Student: What is the starting design, and how does it sit?

Tutor: It is a helical, 91-residue minibinder against a bacterial ParE-like toxin domain-containing protein. All binding outcomes here, like the structures, come from computation rather than measurement.

Target: MAIISLPTKRFWKCYWNLPGKIRTLADNSYKLWKEDPFHPSLKFEEIRPDIWRIKIGYRYRAIAKRYDNSVVWMWIGSHEDYNKLLGRV

Starting design: DLEEVIEALFEAVKDNPEAREKLEAYKDQGVPTEEELVELFEIAFGDPDEVKRTVERLLKEAGLSVKEVFKIIAAYLDPDGDFEEFAEELQ

Predicted structure:
Amino acid sequence: MAIISLPTKRFWKCYWNLPGKIRTLADNSYKLWKEDPFHPSLKFEEIRPDIWRIKIGYRYRAIAKRYDNSVVWMWIGSHEDYNKLLGRV
Amino acid sequence: DLEEVIEALFEAVKDNPEAREKLEAYKDQGVPTEEELVELFEIAFGDPDEVKRTVERLLKEAGLSVKEVFKIIAAYLDPDGDFEEFAEELQ
Repeated sequence: MAIISLPTKRFWKCYWNLPGKIRTLADNSYKLWKEDPFHPSLKFEEIRPDIWRIKIGYRYRAIAKRYDNSVVWMWIGSHEDYNKLLGRV
Repeated sequence: DLEEVIEALFEAVKDNPEAREKLEAYKDQGVPTEEELVELFEIAFGDPDEVKRTVERLLKEAGLSVKEVFKIIAAYLDPDGDFEEFAEELQ
């Protein structure tokens, strides 16, 4: 069974605030994730208990909460903003 | 598709105070049962055929658990509050 993707309203708000070229890159990363969530280029990895991240190109990240049958995408944004979320100043 | 079903459920709940109150009560109790989730659908939609279709698509066809459906609806209703809780987990 493939892992079900469940983007939140907050994720979509963040997504539409991205530059258009980055939205395209995110779309391509999502397509790859659906086919092979553990493809090496995605770096789909647990960063906290039940919280997983993918890389979207060099400078962007998306974060999800992982459940048994799905991932709930909570946020997408720049690498710099990602570090701020993780407790950087 | 699956996202369309979730959006329809969100639209049915967002302007329904009774449905929103029910959802908040479930947060305090922990994970709702399937019967409680179906009751939320009944309150939100009011149409038995839509409730049946929603149950079939989310729980049977997609295979989502009650917990997962509850999470996504809660996150749609209060995106900022849901994200604040999530962000605290990141730190």

Binder helix 5 lies along target strand residues including L6, Y67 and V72. Helix 6 covers a largely hydrophobic patch around target I51, I63, M74 and L85, while helix 1 reaches target K9.

Student: How does a design with E3->L, F86->M and E89->R fare? Binder E3 grazes target W12, F86 rests on target I51, I63 and M74, and E89 pairs with target K65.

Tutor: It ranks far worse than the start, with no reliable placement on the target. Arginine may repel target K65, but no edit is isolated.

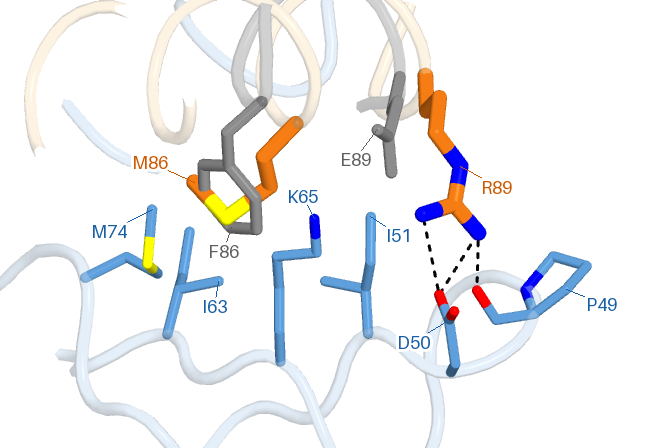
F86->M and E89->R near target I51, I63, K65 and M74, with old side chains gray, new ones orange and target residues blue. Each close-up shows one of several predicted models, with close polar atoms joined by dashes; the text follows the consensus of the predictions, so the two can differ.

Student: What about K14->R? That helix 1 lysine has no lasting target contact.

Tutor: The edit is predicted to weaken binding, and the docking becomes uncertain. The contacts don't explain why.

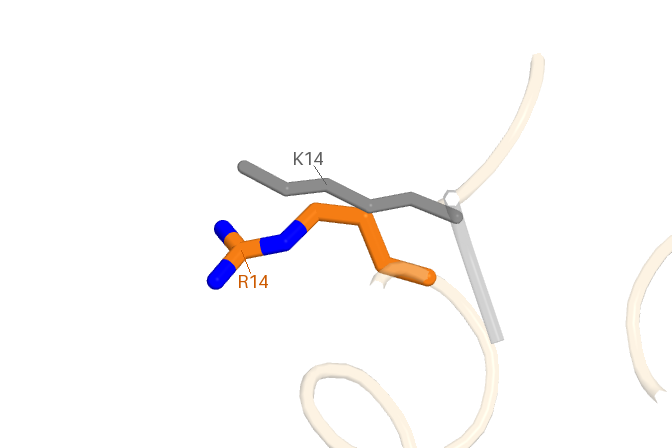
K14->R, with no target residue near enough to draw.

Student: And A75->Y, in helix 5, where alanine sits against target T8?

Tutor: That is computed to be very unfavorable, leaving no dependable complex. A large ring probably overcrowds the space. The start remains the best design so far.

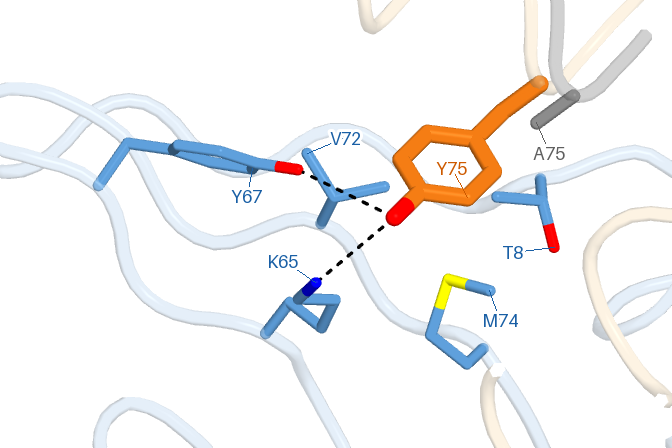
A75->Y near target T8, Y67 and V72.

Student: Take F10->L, F86->W and Q91->M. Binder F10 touches target K9, F86 covers the hydrophobic patch, and terminal Q91 brushes target L85.

Tutor: The design ranks far worse and finds no clear fit. Tryptophan may be too bulky for the patch, though the other edits could be responsible.

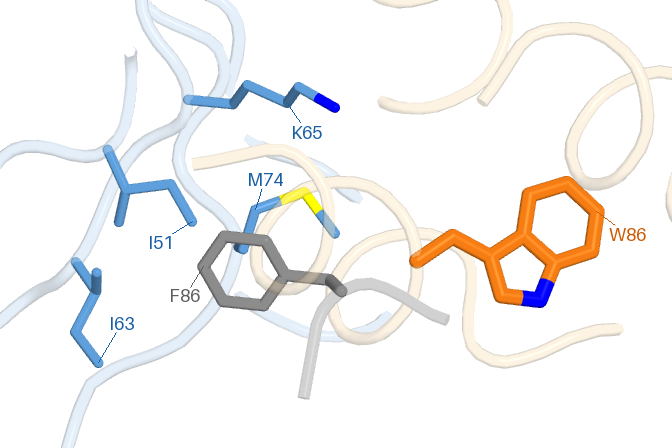
F86->W, overlaid on the earlier design's pose, near target I51, I63 and M74.

Student: What of P79->E, D82->E and F86->M? Loop residue P79 meets target K9, D82 skims target M74, and F86 is on the patch.

Tutor: Together they are predicted to strengthen binding, so all carry forward in the best design so far. Binder M86 keeps phenylalanine's partners, E82 lightly touches target K65 and M74, and E79 has no regular partner. Binder E3 now engages target I4 and S5, while some contacts of binder L64, K67 and E68 disappear. Flexible methionine may let the binder reseat, but the credit can't be divided.

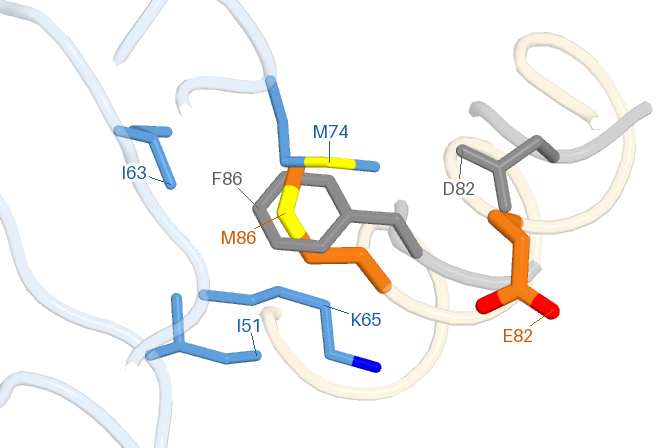
F86->M and D82->E near target I51, I63, K65 and M74.

Student: How about E3->S? In that design, binder E3 lies against target I4 and S5, hydrogen-bonds to the S5 backbone and forms a salt bridge with target K34.

Tutor: It is predicted to be strongly deleterious, and no trustworthy arrangement emerges. Serine is short and uncharged, so it likely can't anchor helix 1 as glutamate does.

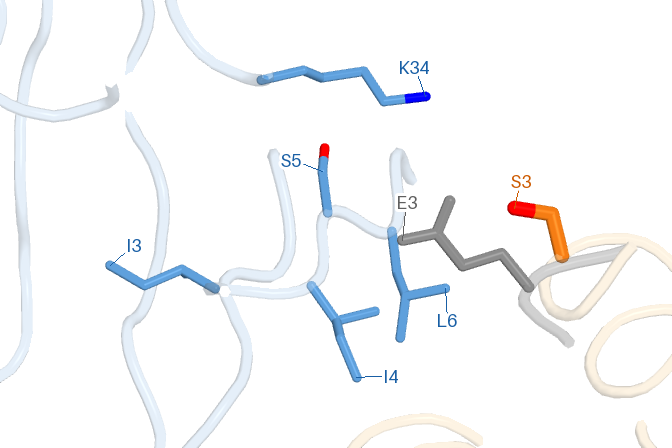
E3->S near target I4, S5 and K34.

Student: Consider F10->D, K14->N and L90->F. Binder F10 now rests on target L6, and K14 grazes target K9. L90 nestles among target I47, I51, L85 and L86, its backbone bonding to target R48.

Tutor: This ranks far worse, without a settled binding mode. Charge beside target L6 or crowding at binder position 90 could each contribute.

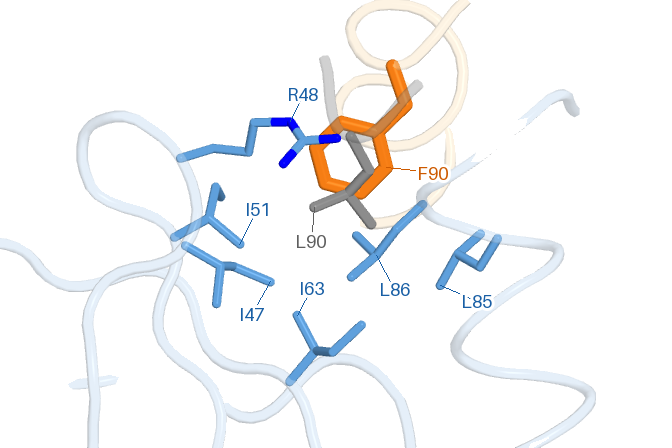
L90->F near target I47, I51, L85 and L86.

Student: And F10->Y alone, changing the ring that lies on target L6?

Tutor: Binding is predicted to weaken sharply, with no convincing placement. Only a hydroxyl is added, which suggests a snug, nonpolar site.

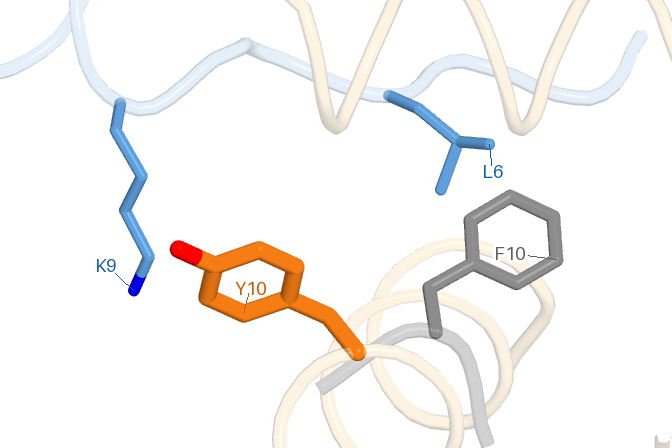
F10->Y, overlaid on the earlier design's pose, near target L6 and K9.

Student: What happens with E7->R, E82->N and F83->I? Binder E7 touches target L6, E82 skims target K65 and M74, and F83 contacts target R10, M74, W75 and L85.

Tutor: The set is computed to be highly unfavorable, and the complex is ill-defined. Isoleucine may cover less than the ring did, and lost negative charge may matter beside basic target residues.

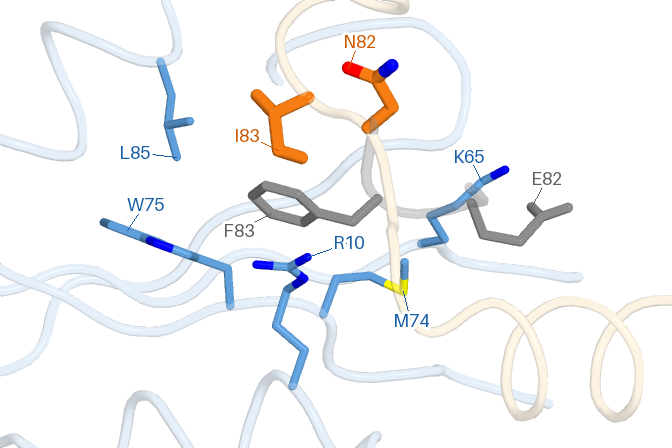
F83->I and E82->N, overlaid on the earlier design's pose, near target R10, K65, M74 and W75.

Student: What about E3->K, I72->V and A75->G? Binder E3 pairs with target K34, I72 lies on target Y67 and V72, and A75 lightly touches those and target T8 and M74.

Tutor: They rank far worse, with no reliable docking. Lysine could repel target K34, while the smaller residues may loosen packing, and glycine can destabilize a helix.

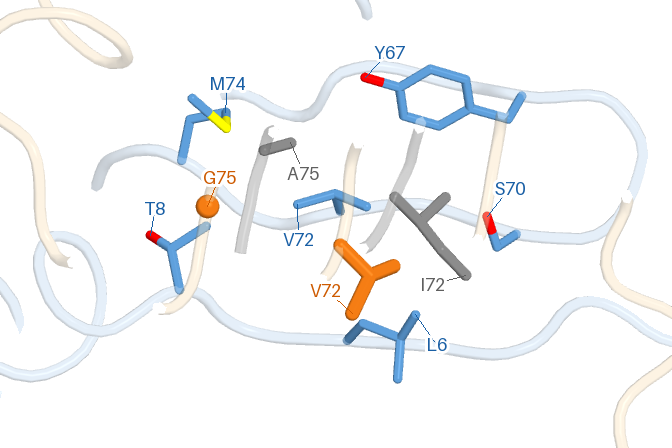
I72->V and A75->G near target T8, Y67 and V72.

Student: How does K14->E do, where the lysine just brushes target K9?

Tutor: It is predicted to be neutral and isn't kept. Glutamate packs against target K9 and forms a salt bridge, but pairing charges there seems to buy little.

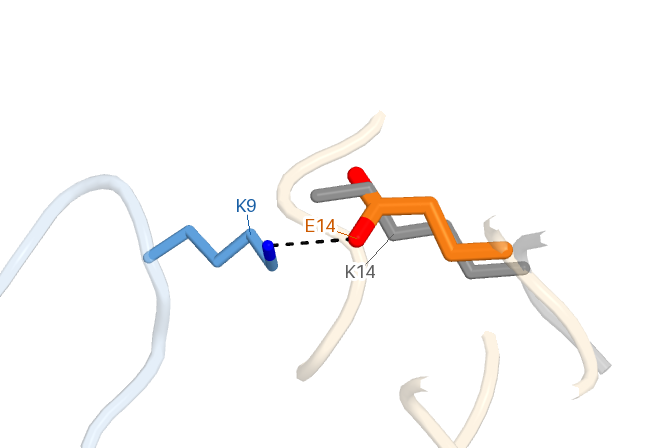
K14->E beside target K9.

Student: And E79->R, F83->Y and A87->I? Binder E79 has no regular partner, F83 sits by target R10, M74, W75 and L85, and A87 grazes target L85.

Tutor: That design ranks far worse and has no credible fit. Arginine near target R10, a buried hydroxyl or extra bulk might each be the cause.

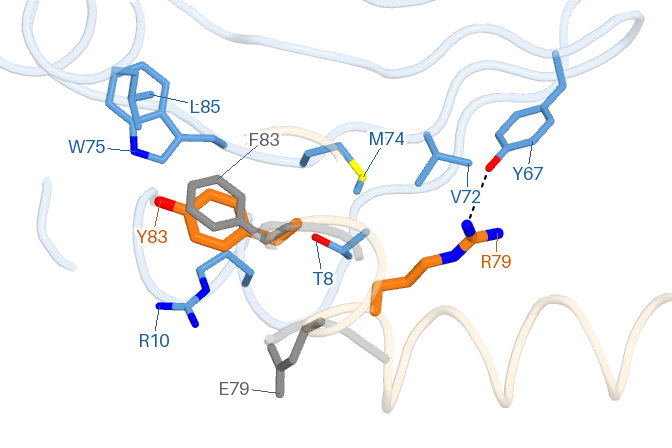
F83->Y and E79->R near target R10, M74, W75 and L85.

Student: What does K14->R do on the best design so far, with its lysine brushing target K9?

Tutor: Here it is predicted to strengthen binding greatly, and it joins the best design so far. Binder R14 packs against target K9 despite their like charges. Binder Y76 gains target L6 and E82 forms a salt bridge with target K65, while E89 leaves target I51. The same edit ranked worse on the start, so its effect appears to depend on the surrounding design, perhaps through how the binder sits.

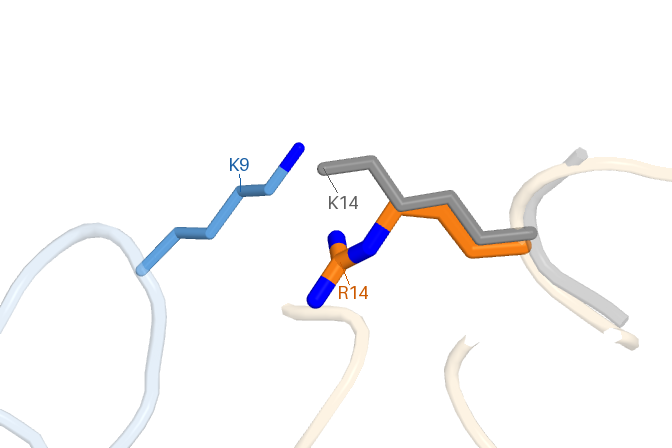
K14->R beside target K9.

Student: Take E3->S, E50->F and A87->L. Binder E3 holds target I4, S5 and K34, E50 in helix 4 has no lasting contact, and A87 skims target L85.

Tutor: The combination is predicted to be strongly deleterious. Binder L87 packs on target L85, and F50 finds no partner. Binder S3 keeps target S5 but loses I4 and K34, and binder E7 and E68 shed contacts too. Losing glutamate's anchor is a plausible cause, given serine's earlier result alone.

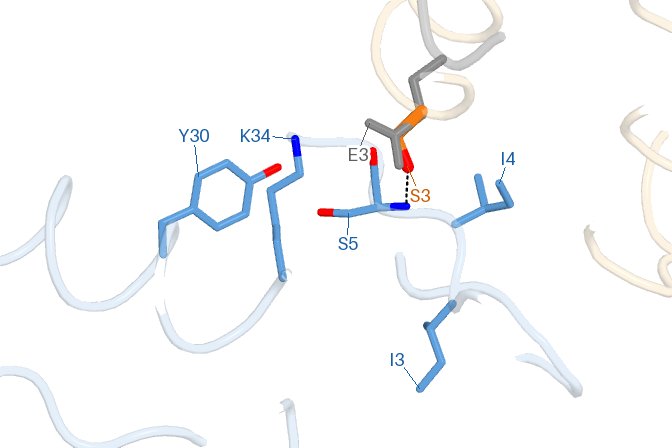
E3->S near target I4, S5 and K34.

Student: What of V55->I, I72->T and E88->R? Only I72 steadily touches the target, at Y67, S70 and V72.

Tutor: The design ranks about the same, so the edits aren't adopted. Binder I55 and R88 make no lasting contact, while T72 hydrogen-bonds to target S70, perhaps offsetting the lost packing.

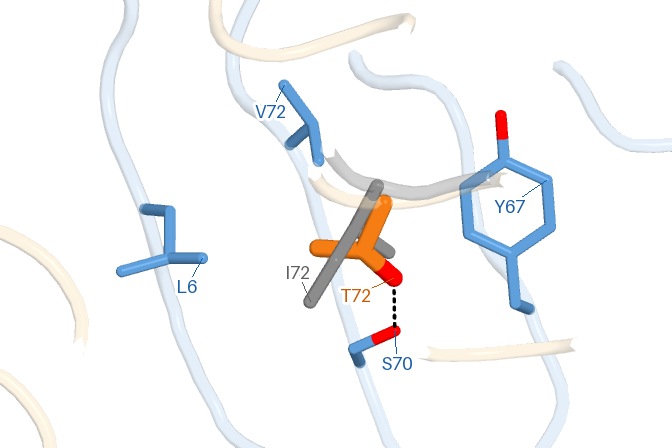
I72->T near target Y67, S70 and V72.

Student: And E61->Q, A75->V and F83->L? Binder E61 grazes target M1, A75 rests on target V72, and F83 on target R10, M74 and W75.

Tutor: They are computed to be unfavorable. Binder Q61 loses its contact, V75 additionally reaches target K65 and M74, and L83 keeps the ring's partners. Binder M86 slides from target M74 toward L85 and L86, and L90 leaves target I47. The changed sizes may displace helix 6, though no edit is isolated.

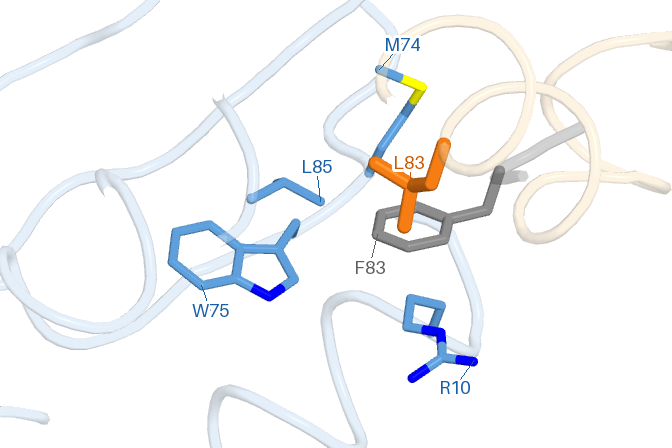
F83->L near target R10, M74 and W75.

Student: Which design is best overall?

Tutor: The one with K14->R, P79->E, D82->E and F86->M. It ranks far better than the start, and its interface is confidently predicted.

Final design: DLEEVIEALFEAVRDNPEAREKLEAYKDQGVPTEEELVELFEIAFGDPDEVKRTVERLLKEAGLSVKEVFKIIAAYLDEDGEFEEMAEELQ

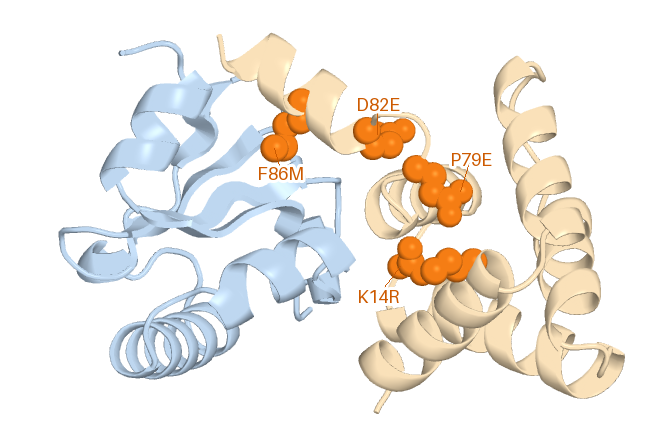
The final complex, with the target pale blue, the binder pale orange and side chains that differ from the start as orange spheres.

Student: So what does this target want from a binder?

Tutor: In helix 1, the predictions favor glutamate at binder position 3 for target S5 and K34, phenylalanine at 10 for target L6, and, in this setting, arginine at 14. In helix 5 they favor a small alanine at 75, while 72 appears to accept isoleucine or threonine. Binder E68 hydrogen-bonds to target N69 and S70, and Y76 covers target L6 and P7.

The best-ranked design also fills the hydrophobic patch with binder F83, M86 and L90, and offers acidic D78 and E82 to target R10 and K65, though these weren't edited singly. The predictions argue most directly against serine at 3 and tyrosine at 10 or 75, and more tentatively against replacing F83 or enlarging 86 and 90.